Reading the interface of a minibinder for flagellar FliJ

The target was the flagellar protein FliJ from Paraperlucidibaca, or possibly one domain of it: MNRSQRLKPVVALAEREESQLAQAYTAQLQQLQAARDKLQQLVHYRADYAVMAEQVPGRPMDLARLQGARLFLQRLSDAIGMQEAEIRRIDALVSKARMSWLGAKRHQQSIDDLVTRYQRQEHHIREKREQHQQDEMASQRLAWRQNAYAS

The starting design was a 71-residue minibinder: SMKETFEAELEEFAGNPRALRSFLNALKILNDPDLERVFEGVDPDEMTDEEVIEKGREVREELRRIIEEEA

Here is the predicted structure of the unmutated complex.
């Protein structure tokens, strides 16, 4: 078994590690996008509710309803703040996952380059051996021809 | 209580599907554990006005039941 063939398990391991970290990075990106979408929804729903809570013309607003609207708006504002913190947390996780994936990708490329280098060396050695064998056969054919005349 | 506030707001918006859709979306996204069941598989943005009005009634009924159990 030559050197490039002995590297096959190392290539397979590097490919698996890169693929696993790529999947983890993609999952983190999807989580970040979902968190950003939820923030947009919270901001949108809070804005819509605030407008509708003001748009009850011709009705007396009692104190309980006014306090309830303010309390609900405050709860939505608190959720927005919590969601902003969650996005910052996921952003940090995305950065870590990207760095891990890029490290595995560079490692995989280094191994692929090494395999390519060994395959090129092995091919060159094989070509030299085949040329030598062809030269040997031609020399033997010439010698047999010369021996056939000595009879 | 907060449950009483939600019930009163649903009554306030009972005939207004635009207001109900907005309020139901906001209530769902807050993810109150007591309301998890009534919002399972529900997206008020994909509902018709009639479906939104009916969902508002369903959530209001659930809230009244919870309020009575806590009394």
């Amino acid at each position: 078994m030559n050197r490039s063939q002995r590297l096959k398990p190392v290539v397979a391991l590097a490919e698996r590690e890169e693929s696993q970290l790529a999947q983890a990075y993609t999952a983190q990106l999807q989580q970040l996008q979902a968190a950003r979408d939820k923030l947009q929804q919270l901001v949108h729903y809070r804005a819509d509710y605030a407008v509708m809570a003001e748009q009850v013309p011709g009705r007396p607003m009692d104190l309980a309803r006014l306090q309830g609207a303010r309390l609900f708006l405050q709860r939505l504002s608190d959720a927005i703040g919590m969601q902003e913190a969650e996005i910052r947390r996921i952003d940090a996780l995305v950065s870590k996952a990207r760095m891990s994936w890029l490290g595995a990708k560079r490692h995989q490329q280094s191994i692929d380059d090494l395999v390519t280098r060994y395959q090129r060396q092995e091919h060159h050695i094989r070509e030299k051996r085949e040329q030598h064998q062809q030269d040997e056969m031609a020399s033997q054919r010439l010698a047999w021809r010369q021996n056939a005349y000595a009879s | 209580s907060m449950k009483e506030t939600f019930e009163a707001e649903l009554e306030e918006f009972a005939g207004n599907p635009r207001a109900l859709r907005s309020f139901l979306n906001a209530l769902k996204i807050l993810n109150d554990p007591d309301l998890e069941r009534v919002f399972e598989g529900v997206d008020p943005d994909e509902m018709t006005d009639e479906e939104v009005i009916e969902k508002g009634r369903e959530v209001r009924e659930e809230l009244r039941r919870i309020i009575e159990e806590e009394a």

None of these binders was made or tested, and every structure and binding effect was computed.

The site lay mainly on two helical stretches of the target, one bearing Lys38, Tyr45, Asp48, Tyr49 and Met52, the other Arg65, Gly68, Leu71, Phe72, Arg75 and Leu76. The binder met this mixture of hydrophobic and charged residues with its first two helices. Each candidate carried one binder substitution and was compared with the parent sequence, meaning the best design up to that point. Only improvements were carried forward.

The first candidate carried Leu30→Ile in the second helix, where leucine rested against target Phe72, Arg75 and Leu76. The call was that predicted binding went down. No reliable bound structure emerged. Isoleucine is as hydrophobic as leucine but branches closer to the backbone, which may have suited this helical position poorly.

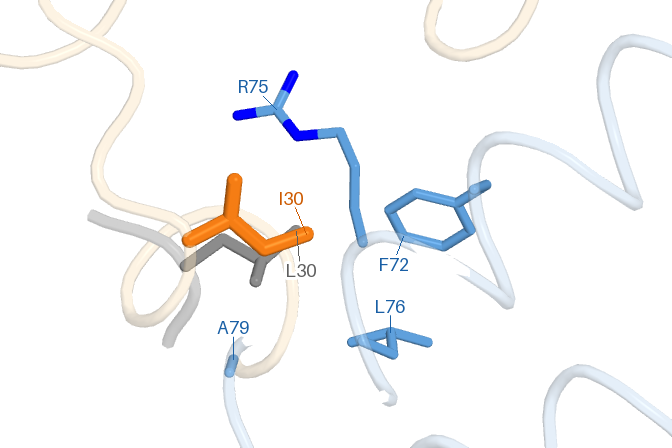
Leu30→Ile is shown with the old side chain in gray, the new one in orange, and target Phe72, Arg75, Leu76 and Ala79 in blue. Throughout, dashed lines are the polar contacts of just the one model drawn; a bond that most other predictions lack is treated as absent in the text.

Ala19→Ile enlarged a second-helix residue that touched target Met52. Predicted binding deteriorated sharply versus the parent sequence. The binder could not be placed with confidence, but one plausible reading is that a space fitting alanine's methyl group had no room for a branched side chain.

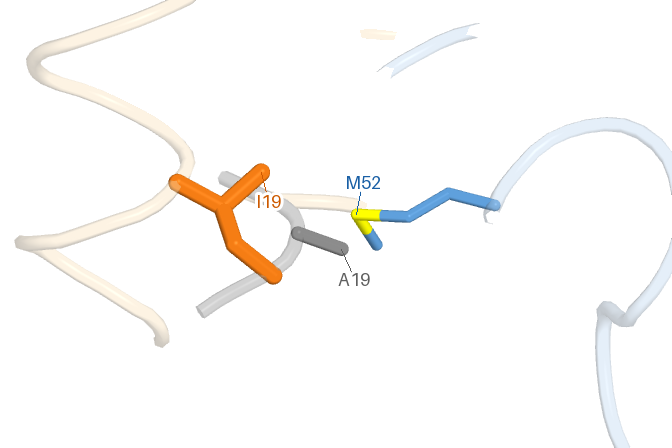
Ala19→Ile is shown beside target Met52.

Asn25→Pro replaced a second-helix residue that lay against target Tyr45 and hydrogen-bonded to it. This variant's predicted affinity was lower than the parent's, and its placement was uncertain. Proline lacks the backbone amide hydrogen that helices rely on, so it probably disturbed the helix.

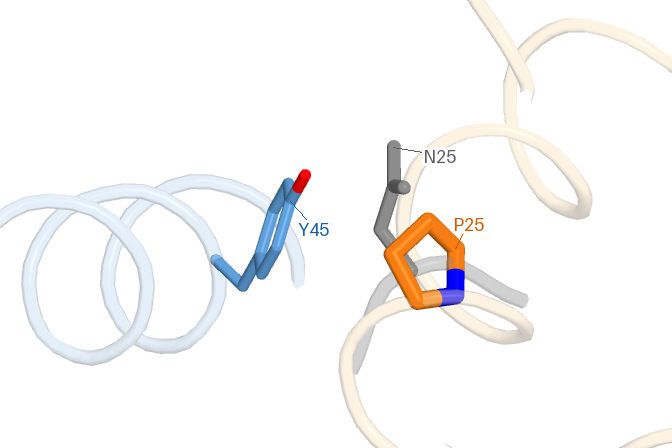
Asn25→Pro is shown beside target Tyr45.

Leu30→Asp put a negative charge where leucine had met target Phe72, Arg75 and Leu76. Here the prediction for binding was roughly flat. Aspartate still touched Phe72 and formed a salt bridge with Arg75. Elsewhere, binder Met2 reached target Phe72, while binder Ile29 let go of target Lys38 and Gln41. Aspartate branches at the same carbon as leucine, and its charge pairing may have offset the lost hydrophobic surface.

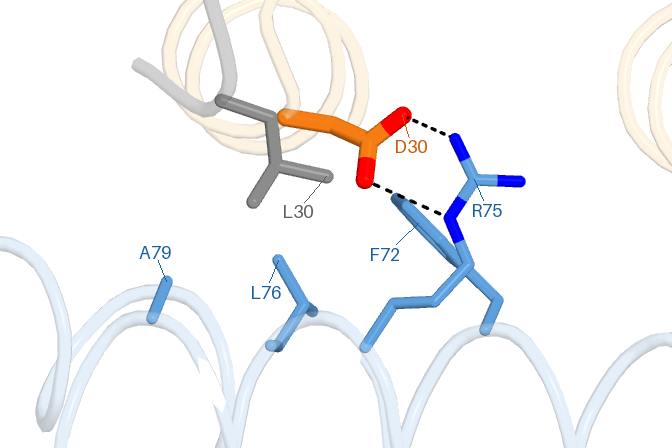
Leu30→Asp is shown with target Phe72, Arg75, Leu76 and Ala79.

Ala26→Asn changed a second-helix residue nestled against target Phe72 and Leu76. Modelled binding fell far below that of the parent sequence. There was no dependable structure to inspect, but a larger, polar group would probably have been hard to bury against those hydrophobic side chains.

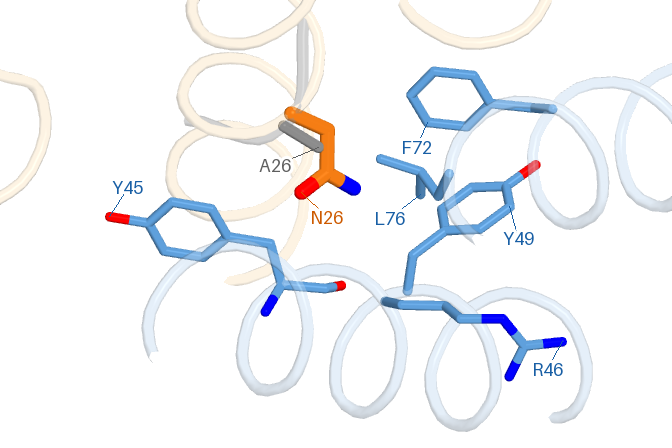
Ala26→Asn is shown laid onto the parent's pose, with target Tyr45, Arg46, Tyr49, Phe72 and Leu76.

Leu30→Phe offered an aromatic ring to leucine's partners, target Phe72, Arg75 and Leu76. The variant's computed affinity was much lower, and its binding geometry was unresolved. Since aspartate had been tolerated while isoleucine and phenylalanine had not, size and shape seemed to matter more here than hydrophobicity.

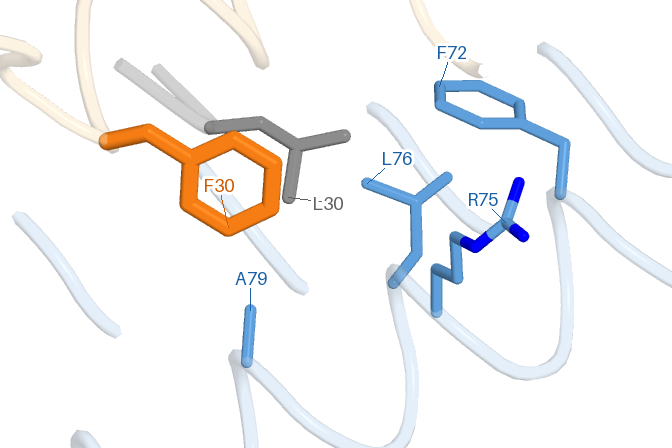
Leu30→Phe is shown with target Phe72, Arg75, Leu76 and Ala79.

Phe23→Met exchanged a second-helix ring, which contacted target Tyr49 and Phe72, for a flexible chain. The call was for little change in predicted binding. Methionine kept both partners, apparently having enough reach to stand in for the ring. Contact also shifted toward the first helix, as binder Thr5, Phe6 and Glu9 picked up target Leu71, Arg75 and Gly68, respectively. Meanwhile, binder Ala26 lost target Phe72 and Leu76, and binder Leu30 lost target Phe72.

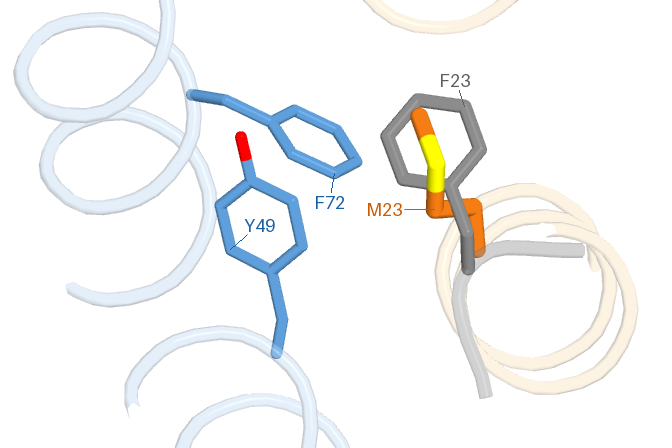
Phe23→Met is shown with target Tyr49 and Phe72.

Phe13→Met made the same exchange in the first helix, where the ring leaned on target Tyr49. Predicted binding weakened versus the parent sequence, and no trustworthy arrangement was found. This position may have depended on a broad, rigid ring to meet the tyrosine.

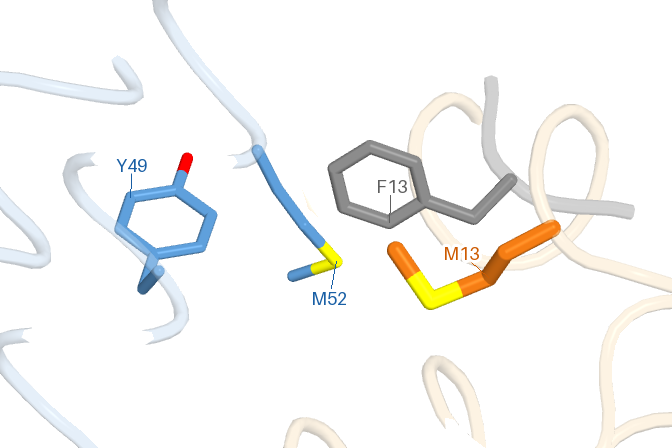
Phe13→Met is shown with target Tyr49 and Met52.

Ile29→Ala trimmed a second-helix side chain that touched target Lys38, Gln41, Leu42 and Tyr45. The variant's predicted affinity was higher, and it became the parent sequence. Alanine retained Leu42 and Tyr45, and its backbone accepted a hydrogen bond from Lys38. Binder Phe13 also gained contact with target Met52. Removing bulk may have let the helix settle more comfortably, helped by alanine's strong helical preference. A side chain can touch a great deal and still fit imperfectly.

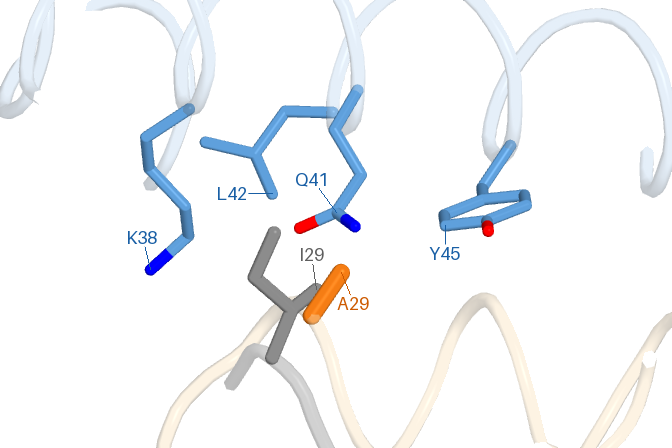
Ile29→Ala is shown with target Lys38, Gln41, Leu42 and Tyr45.

Ser22→Ile altered a second-helix residue that, in the new parent, hydrogen-bonded to target Asp48 and touched target Met52. The call was that predicted binding went up, so Ile22 joined Ala29 in the parent sequence. Isoleucine spread across target Asp48, Tyr49 and Met52. That packing apparently outweighed the loss of serine's hydrogen bond and of another between binder Asp45 and target Tyr45. Binder Phe13 also parted from target Val56, and binder Ala29 from target Leu42.

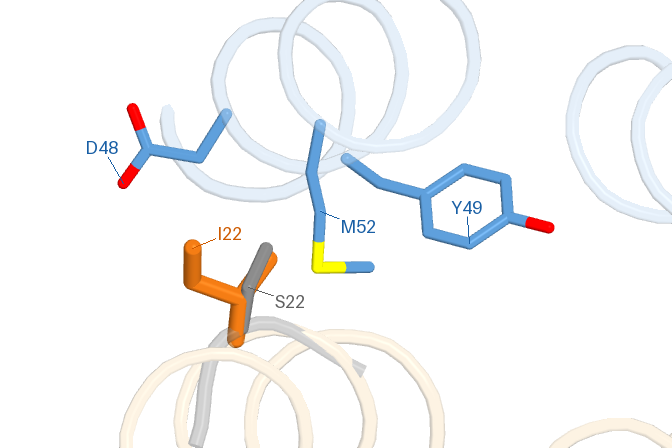
Ser22→Ile is shown with target Asp48, Tyr49 and Met52.

Phe23→Pro removed the ring lying against target Tyr49 and Phe72. Computed binding deteriorated greatly versus the parent sequence, with no convincing bound structure. Proline probably both distorted the second helix and fell short of the residues that phenylalanine and methionine had reached.

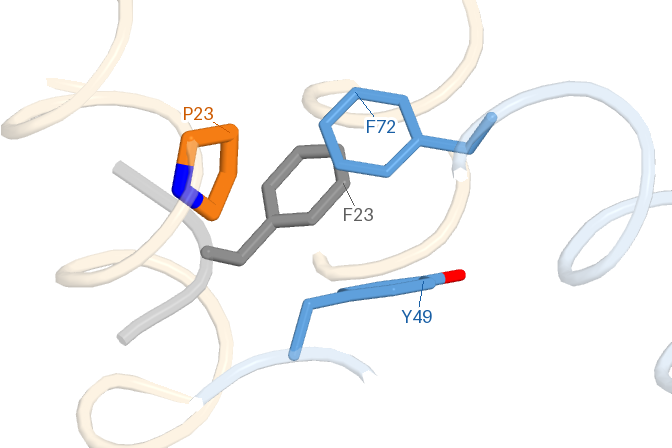
Phe23→Pro is shown with target Tyr49 and Phe72.

Met2→Ile changed the start of the first helix, where methionine now touched target Leu71, Phe72 and Arg75. The variant's expected affinity was similar to the parent's, so methionine stayed. Isoleucine kept Leu71 and Arg75 but missed Phe72, and the hydrogen bond between binder Ala29 and target Lys38 disappeared. Neither lost interaction seemed essential.

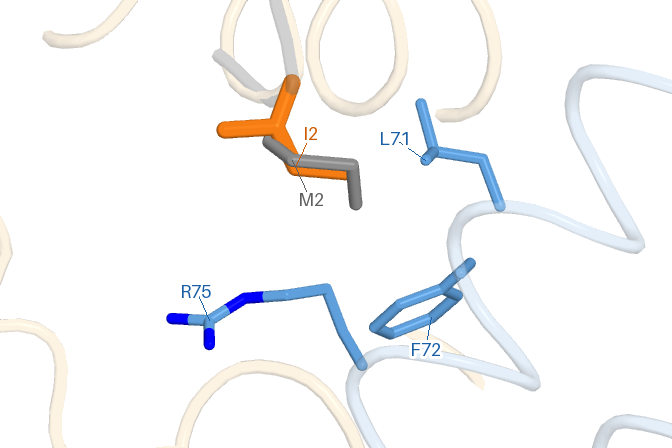
Met2→Ile is shown with target Leu71, Phe72 and Arg75.

Phe23→Leu placed a branched aliphatic group where the ring met target Tyr49 and Phe72. The prediction was that binding went far down. The complex was too uncertain to read, but leucine may have lacked the ring's reach and methionine's flexibility. Methionine had been tried in an earlier parent, however, so that comparison was imperfect.

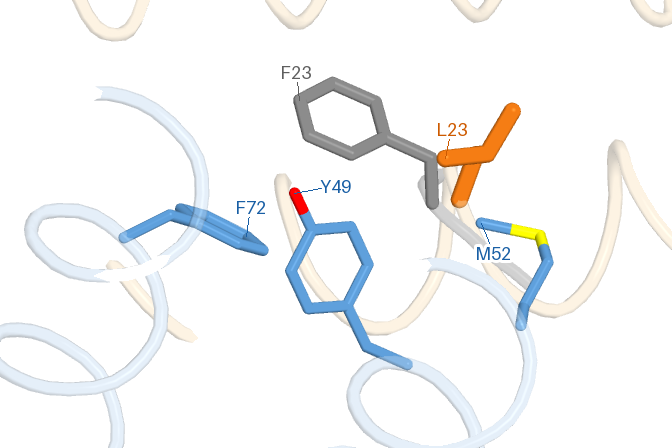
Phe23→Leu is shown with target Tyr49, Met52 and Phe72.

Asn25→Val made the residue resting on target Tyr45 hydrophobic. Modelled binding dropped steeply versus the parent sequence. Valine still touched Tyr45, while binder Ala29 lost its hydrogen bond to target Lys38. That loss had been tolerated with Met2→Ile, so the contacts explained little. Valine's weak helical preference may have contributed.

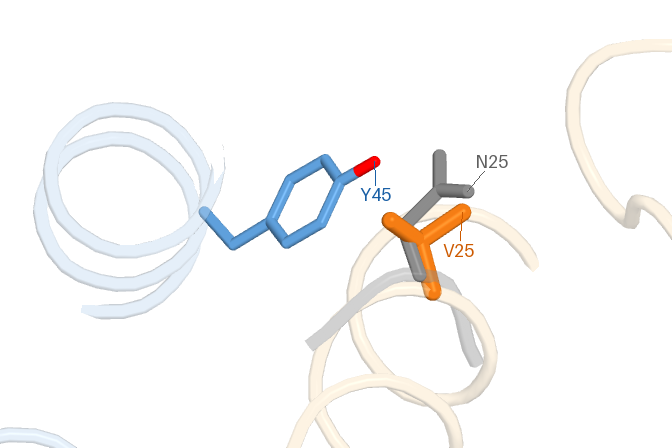
Asn25→Val is shown beside target Tyr45.

Ile22→Leu moved the branch point of the side chain covering target Asp48, Tyr49 and Met52. This variant's predicted affinity was far lower. Leucine kept Asp48 and Met52 but lost Tyr49, although binder Ala26 gained target Tyr45. Because the two side chains are isomers, the likely cause was shape, with isoleucine better placed to meet Tyr49.

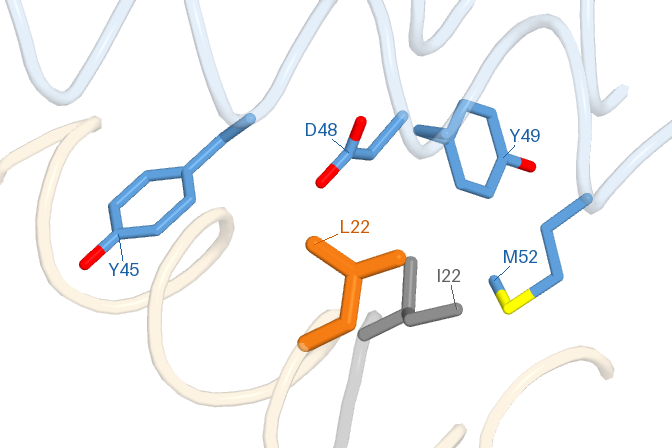
Ile22→Leu is shown with target Tyr45, Asp48, Tyr49 and Met52.

Leu27→Met lengthened a second-helix residue that only grazed target Phe72. The call was for a large fall in predicted binding. Methionine's contact was just as marginal, and the hydrogen bond between binder Ala29 and target Lys38 was again absent. These small changes did not account for the result, though leucine may have helped support the binder's own fold.

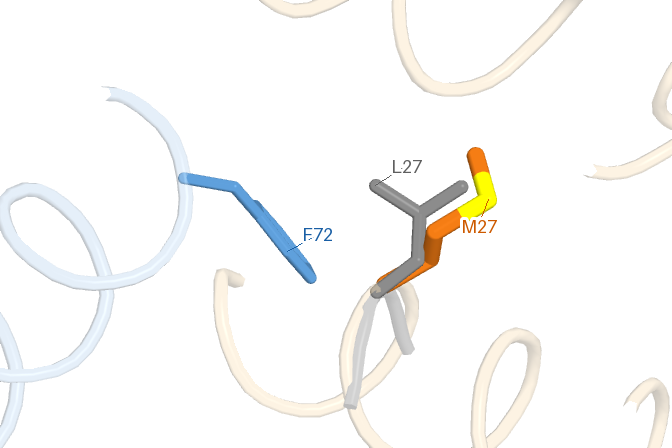
Leu27→Met is shown beside target Phe72.

Asn25→Arg put a long, positive side chain where asparagine lay on target Tyr45. Predicted binding improved over the parent sequence, and the substitution was kept. Arginine preserved the Tyr45 contact and formed a salt bridge with target Asp48. Binder Leu27 settled against target Phe72, while binder Glu12 lost its salt bridge to target Arg59. The new charge pair probably helped, and arginine also suits a helix better than asparagine, valine or proline.

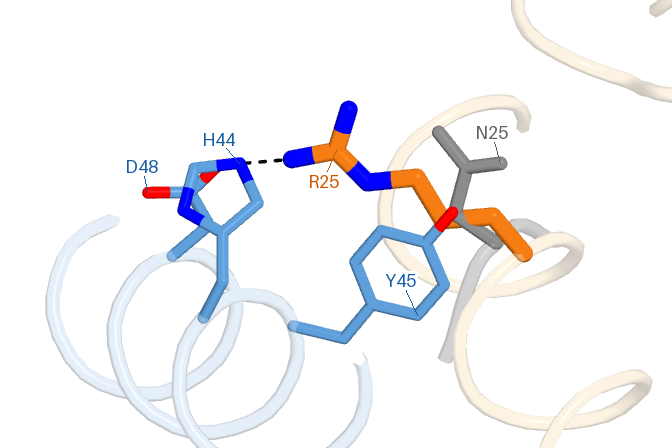
Asn25→Arg is shown with target His44, Tyr45 and Asp48.

Thr5→Val swapped a hydroxyl for a methyl group where the first helix touched target Gly68. The variant's computed affinity was about the same, so threonine stayed. Valine kept Gly68 and added target Leu71, but the near-identical shapes may have left little to gain.

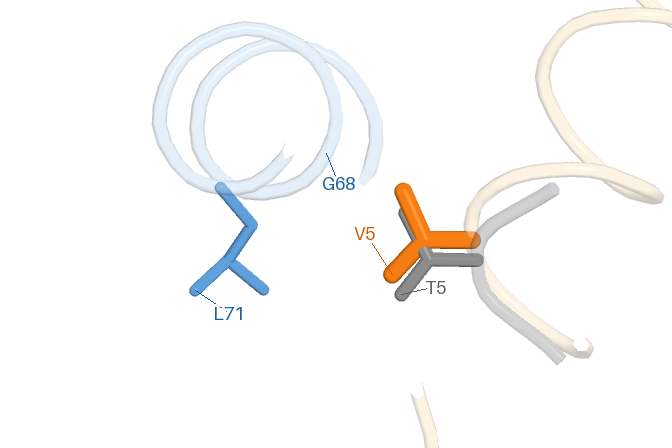
Thr5→Val is shown with target Gly68 and Leu71.

The best design combined Ile29→Ala, Ser22→Ile and Asn25→Arg, and was predicted to bind far better than the starting design, through a confidently modelled interface. Its sequence was: SMKETFEAELEEFAGNPRALRIFLRALKALNDPDLERVFEGVDPDEMTDEEVIEKGREVREELRRIIEEEA

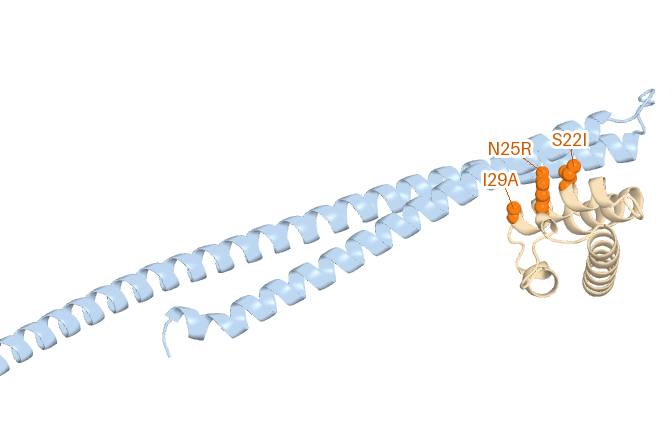
The final complex is shown with the target in pale blue, the binder in pale orange, and the side chains that differ from the start as orange spheres.

For this target, the predictions favored a closely fitted hydrophobic center, supplied mostly by the binder's second helix. Isoleucine at binder position 22 and phenylalanine at 13 covered target Tyr49 and Met52. Position 23 needed to span target Tyr49 and Phe72, as phenylalanine did and methionine had in the starting design. Leucine was preferred to methionine at 27, while 30 accepted leucine or an aspartate paired with target Arg75. Alanine was favored at 19, 26 and 29, and arginine at 25, where it could lie on target Tyr45 and pair with target Asp48. Binder positions 2 and 5 tolerated the conservative substitutions tried.

The predictions disfavored proline in the second helix, added bulk at binder positions 19 and 26, and methionine at 13. They also went against leucine at 22 or 23, valine at 25, and isoleucine or phenylalanine at 30. Hydrophobicity alone was a poor guide, and the modelled site appeared to favor a particular length and branching at each central position.